How does a small protein hold on to a surface that is partly greasy, partly charged and partly bare backbone? Our target, a bacterial HotDog ACOT-type domain-containing protein, poses that problem. It offers a strand whose edge can accept a hydrogen-bonding partner, a helix that mixes acidic and hydrophobic side chains, and a loop of mostly small residues.

Here is the target: MKPQESEVVNTYIIQPPQTNAHGTAFGGQIMAWMDETAAIAALRFCKTLCVTVSVDRVQFTKPIKMGYILIMKARVNHTGKTSMEVGVRICSEDPITGFRQHSLTGYLTFVAVDANGKSTEVPAIEIDSADDKRRYDQAEKRRAVRLAERK

And here is the starting design, a minibinder of 68 residues: MYTLDDFEFELSPFELEDGTTVYIIMARNPSNPRILPRILVYPAKKYDPELYEIGKKIIVKIINELEK

Modelled complex:
């Protein structure tokens, strides 16, 4: 399975219920959308039930204002036997000027499961381009850190 | 150990660009915000209430395995 076959683009508009008193989007809402977008990419890749098992720590360094457009792009970077790492790139866009700005990139881990909740194998990932290899190698480093922290 | 009653569940349909509908089950523990939300995703042509109930049980099972 090629990584680009798992690509998902979701677009959200920041509305008042998703913002604090200063008109800035809640980080929890952005995390939920990130998880949803990533989950669809994981599903497209493994074509079976899959569950989020971890989210790498994310820092929201740039506030995203009410009325802005959030563009989330997700794809599978790496596979283990039953697991997938999905990267999500988040850009914000001023709908009046069209100005776009990269806000953050998050990484989520999913596991494919059967109807009993038991782990199942995922398709082998096909690494073709240099960009695919870069994403794969970086994901391998992140996975090694996650595994070391579980000790 | 967590049970179903420890979580709030939400079911959301998503329509993909090719017309495929996927169903997303999100679980949240309102009493312990340190428990991250969990999402289970399944492709279905129509809503299946039995699969929703199975999905809730799978999510809780996995949360308990991860929190050991």
């Amino acid at each position: 399975m090629k990584p680009q076959e798992s690509e998902v683009v979701n677009t959200y508009i920041i509305q008042p219920p998703q913002t604090n008193a200063h008109g800035t989007a809640f980080g929890g809402q952005i995390m939920a959308w990130m998880d949803e977008t990533a989950a669809i990419a994981a599903l497209r890749f493994c074509k079976t039930l899959c569950v989020t098992v971890s989210v790498d720590r994310v820092q929201f360094t740039k506030p995203i204002k009410m009325g802005y457009i959030l563009i989330m792009k997700a794809r599978v970077n790496h596979t283990g036997k039953t697991s997938m790492e999905v990267g999500v790139r988040i850009c914000s866009e001023d709908p009046i000027t069209g100005f776009r700005q990269h806000s953050l990139t998050g990484y989520l881990t999913f596991v494919a499961v059967d109807a009993n909740g038991k782990s199942t194998e995922v398709p082998a990932i096909e690494i073709d381009s240099a960009d695919d290899k870069r994403r794969y190698d970086q994901a391998e480093k992140r996975r090694a850190v996650r595994l070391a922290e579980r000790k | 150990m967590y049970t179903l009653d420890d979580f709030e569940f939400e079911l959301s349909p998503f329509e993909l660009e090719d017309g495929t509908t996927v169903y997303i089950i999100m679980a949240r523990n309102p009493s312990n915000p340190r428990i991250l939300p969990r999402i289970l995703v399944y492709p279905a042509k129509k809503y299946d209430p039995e699969l929703y109930e199975i999905g809730k049980k799978i999510i809780v099972k996995i949360i308990n395995e991860l929190e050991k």

All the structures and binding effects we discuss come from computation, and experiments would be needed to confirm them.

The binder's third strand pairs with the target's backbone at Cys50 and Thr52. Its first two strands cover the target helix from Ala32 to Leu43, while its own helix lies over the target's Val51, Val53 and the loop from Ala115 to Gly117. Each mutant is made from the best design so far, the incumbent, and compared with it.

We begin with I58F, in the binder's helix, where Ile58 rests against the target's Ala115 and Gly117. With this substitution in place, the target is predicted to be engaged far worse than by the incumbent. No reliable binding pose emerges. Such small target residues let the helix come close, and a phenyl ring probably needs more room than they leave.

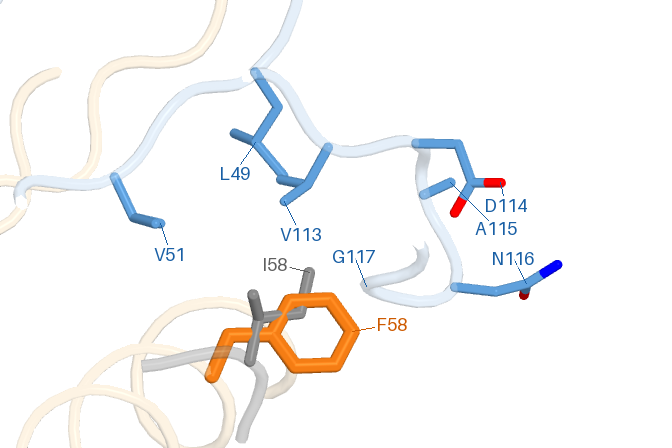
I58F near the target's Val51, Ala115 and Gly117, with the old side chain in gray, the new one in orange and target residues in blue. The close-ups each come from a single predicted structure, whose polar contacts are dashed; some don't hold up in repeat predictions, and the text doesn't count them.

Next we combine V22E and Y42F. Val22, on the binder's second strand, touches the target's Leu43, and Tyr42, on the third, touches its Leu49. This mutant's affinity is estimated to be far lower than the incumbent's. The model cannot place it with confidence. A carboxylate against leucine is a plausible culprit, though this pair alone cannot apportion blame.

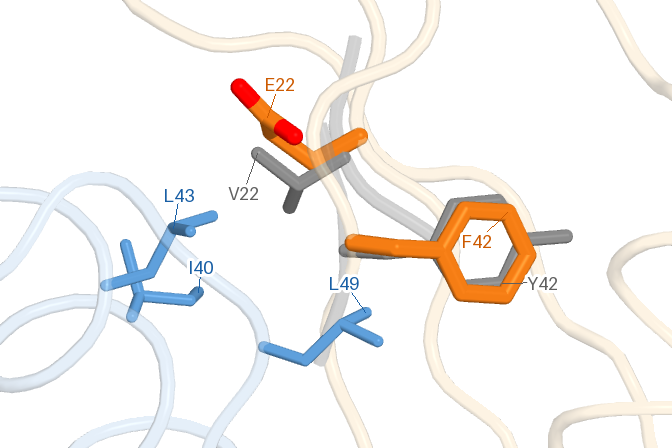
V22E and Y42F with the target's Ile40, Leu43 and Leu49.

Now take Y42F alone, removing just the hydroxyl from the ring that lies on the target's Leu49. It seems from the prediction that this mutant binds less strongly than the incumbent. Phe42 still meets Leu49, and the binder's Leu36 and Arg38 even pick up contacts along the target strand, so the contacts do not explain the loss. The milder setback does suggest that V22E added harm of its own.

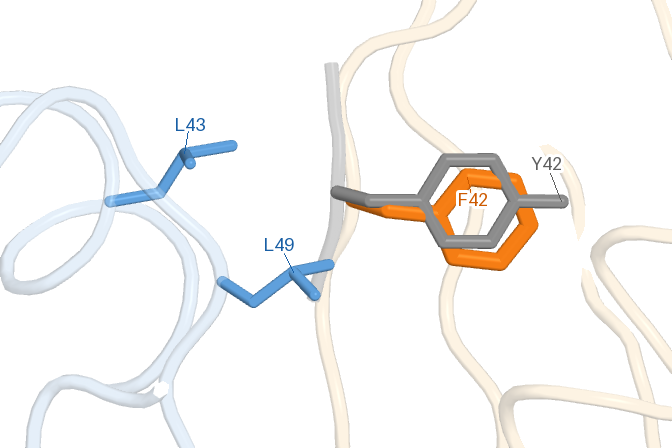
Y42F beside the target's Leu43 and Leu49.

I24L alters a second-strand residue that sits on the target's Glu36 and Ile40. Given this substitution, the binder is expected to bind better. Leu24 keeps Glu36 and, in this model, lets go of Ile40. With no contact gained, we can only infer that moving the branch point outward suits the helix surface. I24L is carried forward.

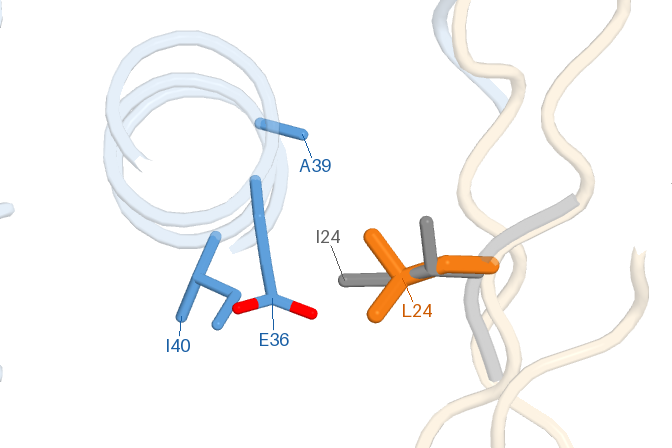
I24L with the target's Glu36, Ala39 and Ile40.

In the binder's helix, K61Y replaces a lysine that hydrogen-bonds to the backbone of the target's Asn116. Swapped into the incumbent, it impairs predicted binding. Tyr61 leans on Gly117, but the hydrogen bond is gone. An exposed loop backbone is probably better served by a flexible, charged donor, so the lysine stays.

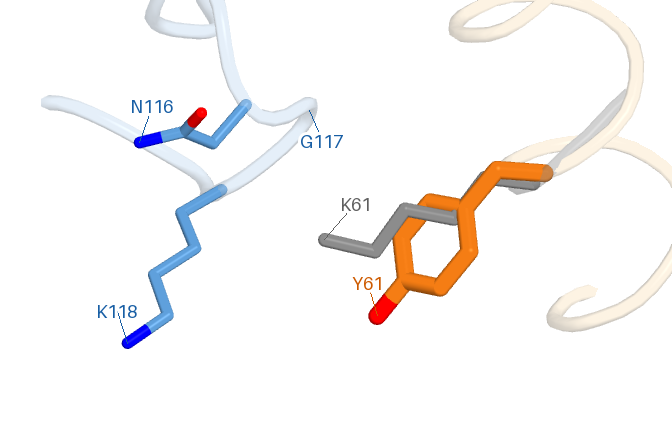
K61Y beside the target's Asn116, Gly117 and Lys118.

V41A and P43Q both fall on the binder's third strand. Val41 touches the target's Ala39, Leu43 and Cys50 and pairs with the Cys50 backbone, while Pro43 lies on Leu43. With both in place, the target is engaged better than by the incumbent, according to the model. Ala41 gives up side-chain contact with Cys50 but keeps the rest, Gln43 only grazes Leu43, and the binder's Ile39 now reaches the target's Ala39. Perhaps less bulk lets the strand settle closer, or losing proline frees its backbone. We keep both without knowing which matters more.

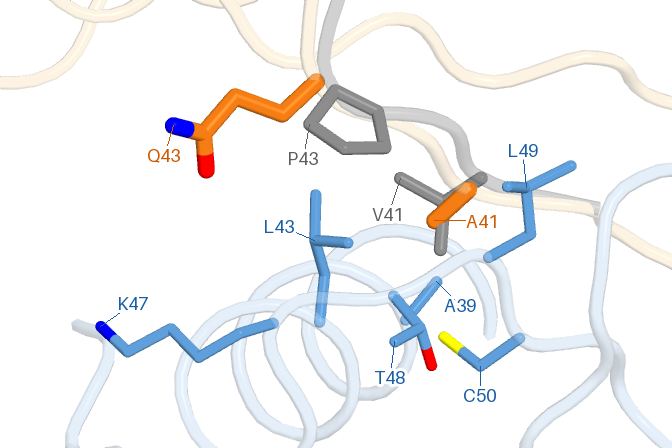
V41A and P43Q with the target's Ala39, Leu43, Leu49 and Cys50.

Consider L40Y with I58W. The binder's Leu40 lies across the target's Leu49 and Val51, and Ile58 still faces Ala115 and Gly117. The estimated affinity is far below the incumbent's. No dependable pose is found. Crowding at position 58 would agree with the phenylalanine result, although Tyr40 may contribute too.

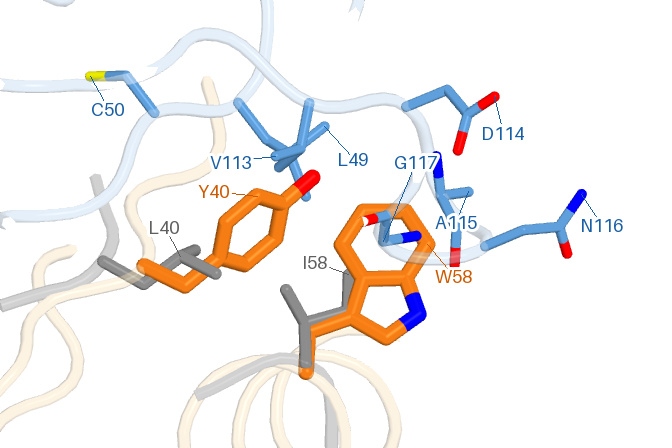
I58W and L40Y, laid onto the earlier design's pose, near the target's Leu49, Cys50, Ala115 and Gly117.

Now R38G with Y42G. The binder's Arg38 lies against the target's Thr52 and hydrogen-bonds to the backbone of Thr52 and Val53, while Tyr42 covers Leu49. In the calculation, this mutant appears to bind far less strongly than the incumbent. Its position on the target is uncertain. Glycine removes both side chains and is a poor strand former, so the pairing strand may lose its shape along with its contacts.

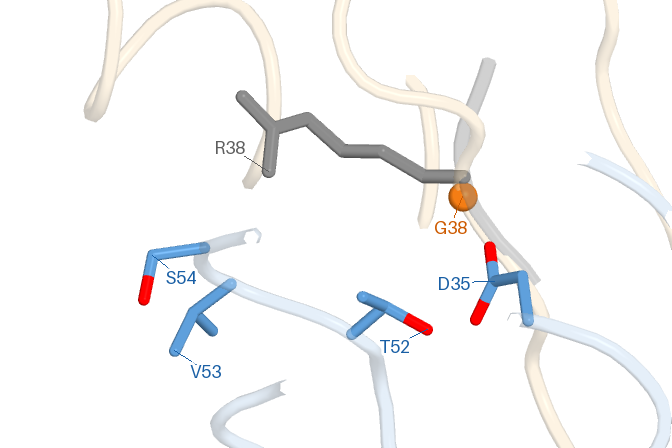
R38G with the target's Asp35, Thr52, Val53 and Ser54.

I54K and L66Y lie toward opposite ends of the binder's helix, where Ile54 just brushes the target's Ala115 and Leu66 contacts its Val53. A binder given both will likely bind no differently, the model says. Lys54 skims Ala115 and Asn116, Tyr66 keeps Val53, and the binder's Ile58 shifts from Ala115 to Asn116. These positions may be open enough to accept longer side chains. Neither substitution is retained.

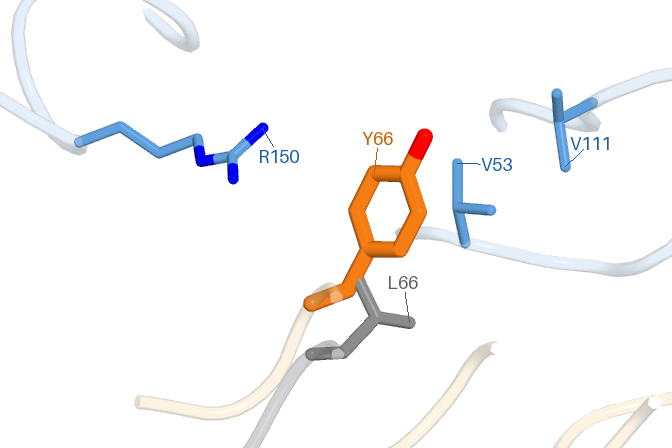
L66Y near the target's Val53, Val111 and Arg150.

We turn to F14V with R38Q. Phe14, on the binder's first strand, rests on the target's Ile40, and Arg38 bonds to the backbone of its Thr52 and Val53. Introduced into the incumbent, the pair sharply impairs computed binding. Val14 still touches Ile40, but Gln38 makes only glancing contact with Val51, Thr52 and Val53, and the hydrogen bonds disappear. Glutamine may lack the reach and donors of arginine, though the smaller residue at 14 could also cost something.

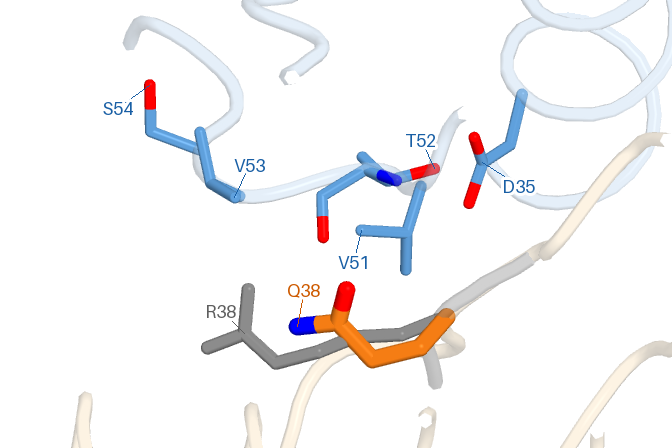
R38Q with the target's Asp35 and the strand from Val51 to Ser54.

Next come L36M and I58V. Leu36, in a binder loop, has no consistent contact with the target, and Ile58 meets the target's Ala115 and Gly117. With these in place, the modelled engagement is better than the incumbent's. Met36 reaches the target's Ser54 and Val55, Val58 holds both loop contacts, and the binder's Ile54 now settles onto Ala115. Flexible methionine may extend the interface while the smaller valine lets the helix approach. Both go forward, their contributions unseparated.

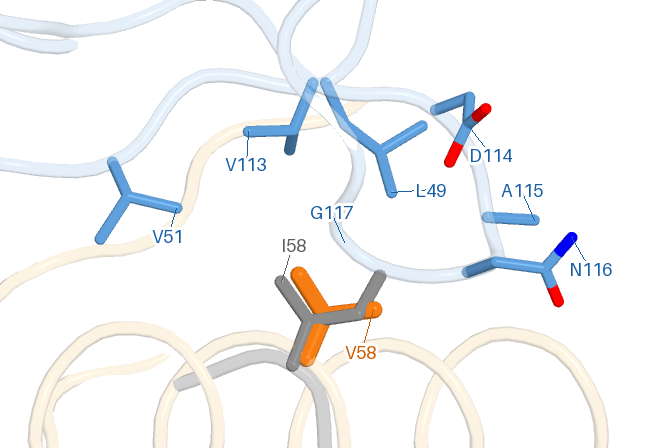
I58V with the target's Val51, Ala115, Asn116 and Gly117.

M26R and I39T face the target helix. The binder's Met26 touches the target's Ala32. Its Ile39 contacts the target's Asp35, Glu36 and Ala39, and its backbone bonds to Thr52. This mutant's affinity is estimated to be higher than the incumbent's. Arg26 keeps Ala32 and forms a salt bridge with Asp35. Thr39 also hydrogen-bonds to Asp35, giving up Glu36 but preserving Ala39 and the strand pairing. The likely reason for the gain is that an acid once covered by hydrocarbon now has polar partners. The pair joins the incumbent.

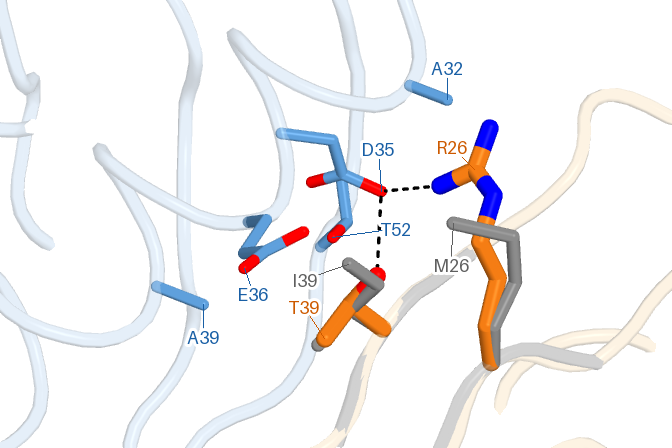
I39T and M26R with the target's Ala32, Asp35, Glu36, Ala39 and Thr52.

E17P and Y47F alter binder loop residues that have no lasting contact with the target. The mutant seems, in the model, to bind about as strongly as the incumbent. Neither new residue reaches the target, and although the binder's Ile59 now touches the target's Val51, that brings no evident benefit. The incumbent stands.

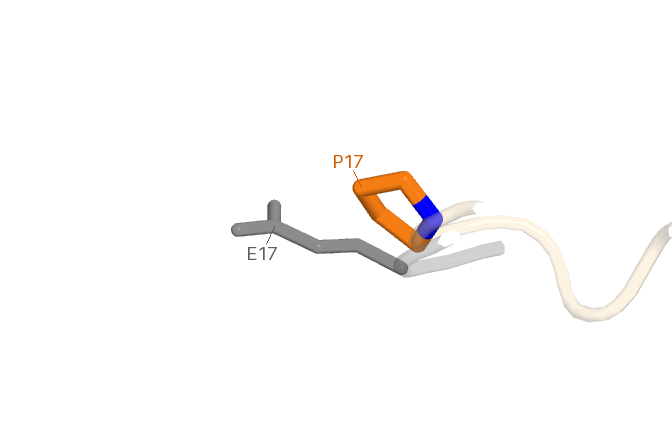
E17P, with no target residue close enough to be drawn.

What about E17P alone, replacing that same noncontacting glutamate? With it, the binder is expected to bind no differently. Pro17 stays clear of the target, and the contact between binder Ile59 and target Val51 recurs. The loop apparently accepts proline's rigidity, but we do not keep it.

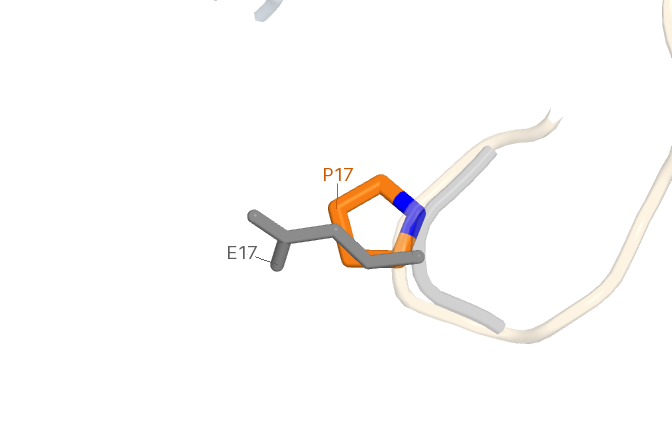
E17P in its binder loop, with no target residue near enough to show.

Then Y2F accompanies E17P, and neither Tyr2 nor Glu17 of the binder holds a contact with the target. Swapped into the incumbent, they leave predicted binding essentially unaltered. Phe2 and Pro17 also stay off the interface, which probably explains the indifference. Neither is adopted.

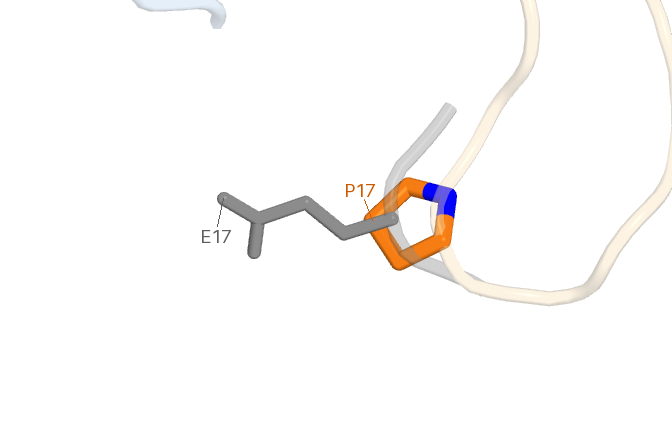
E17P, again without a target residue in drawing range.

E17P is now paired with I62V. The binder's Glu17 is away from the target, while Ile62, in its helix, sits on the target's Val51. With these in place, the target is predicted to be engaged about as well as by the incumbent. Val62 still reaches Val51, as does the binder's Ile59, so the missing carbon appears dispensable. The incumbent is unchanged.

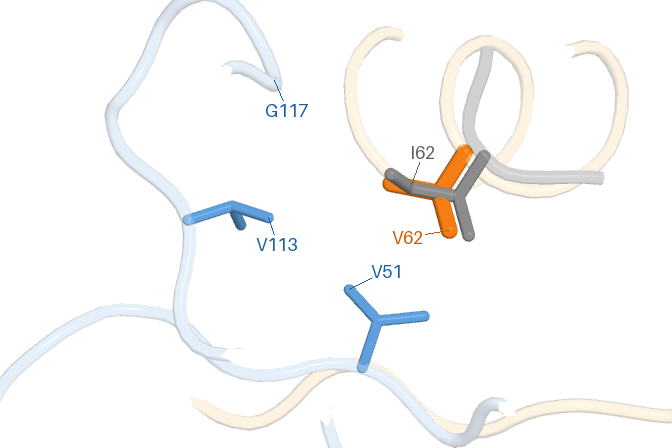
I62V with the target's Val51, Val113 and Gly117.

R26M and A41V restore starting residues. The binder's Arg26 touches the target's Ala32 and pairs with Asp35, and Ala41 contacts Ala39 and Leu43 while bonding to the Cys50 backbone. The affinity is estimated to be far lower than the incumbent's. Met26 keeps Ala32 but loses the salt bridge, and Val41 regains side-chain contact with Cys50. Lost charge pairing, renewed crowding or both could be responsible, which agrees with the earlier gains involving these positions.

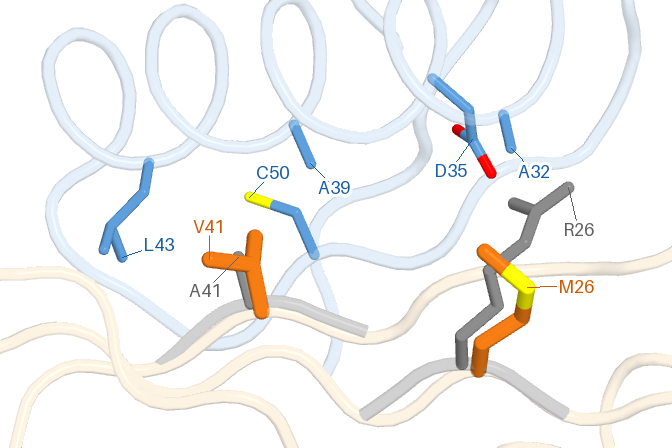
A41V and R26M with the target's Ala32, Asp35, Ala39, Leu43 and Cys50.

The best design therefore carries I24L, M26R, L36M, I39T, V41A, P43Q and I58V. It is predicted to bind far better than the starting design, with a confidently modelled interface.

Its sequence is: MYTLDDFEFELSPFELEDGTTVYLIRARNPSNPRIMPRTLAYQAKKYDPELYEIGKKVIVKIINELEK

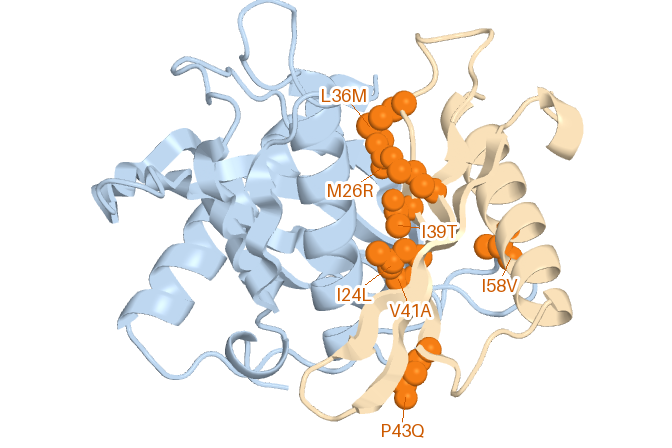
The whole final complex, with the target pale blue, the binder pale orange and side chains that differ from the start as orange spheres.

So what does this target want? The predictions favor a binder strand paired with the target's Cys50 and Thr52, with Arg38 bonding to the neighboring target backbone, a small residue at 41, and Leu40 and Tyr42 covering the target's Leu49. They favor polar partners for the target's Asp35, here Arg26 and Thr39, and hydrophobic cover for the rest of that helix from the binder's Phe14, Val22 and Leu24. Against the target loop, they prefer a compact aliphatic residue at binder position 58 and a lysine donor at 61. The binder's Met36, Ile62 and Leu66 extend the packing along the target strand, with some latitude at 62 and 66.

Several of these preferences rest on paired substitutions and remain inferences. With that caution, the predictions argue against aromatic rings at binder positions 58 and 61, an acid facing the target's Leu43, glycines in the pairing strand, and giving up either arginine or the hydroxyl of Tyr42.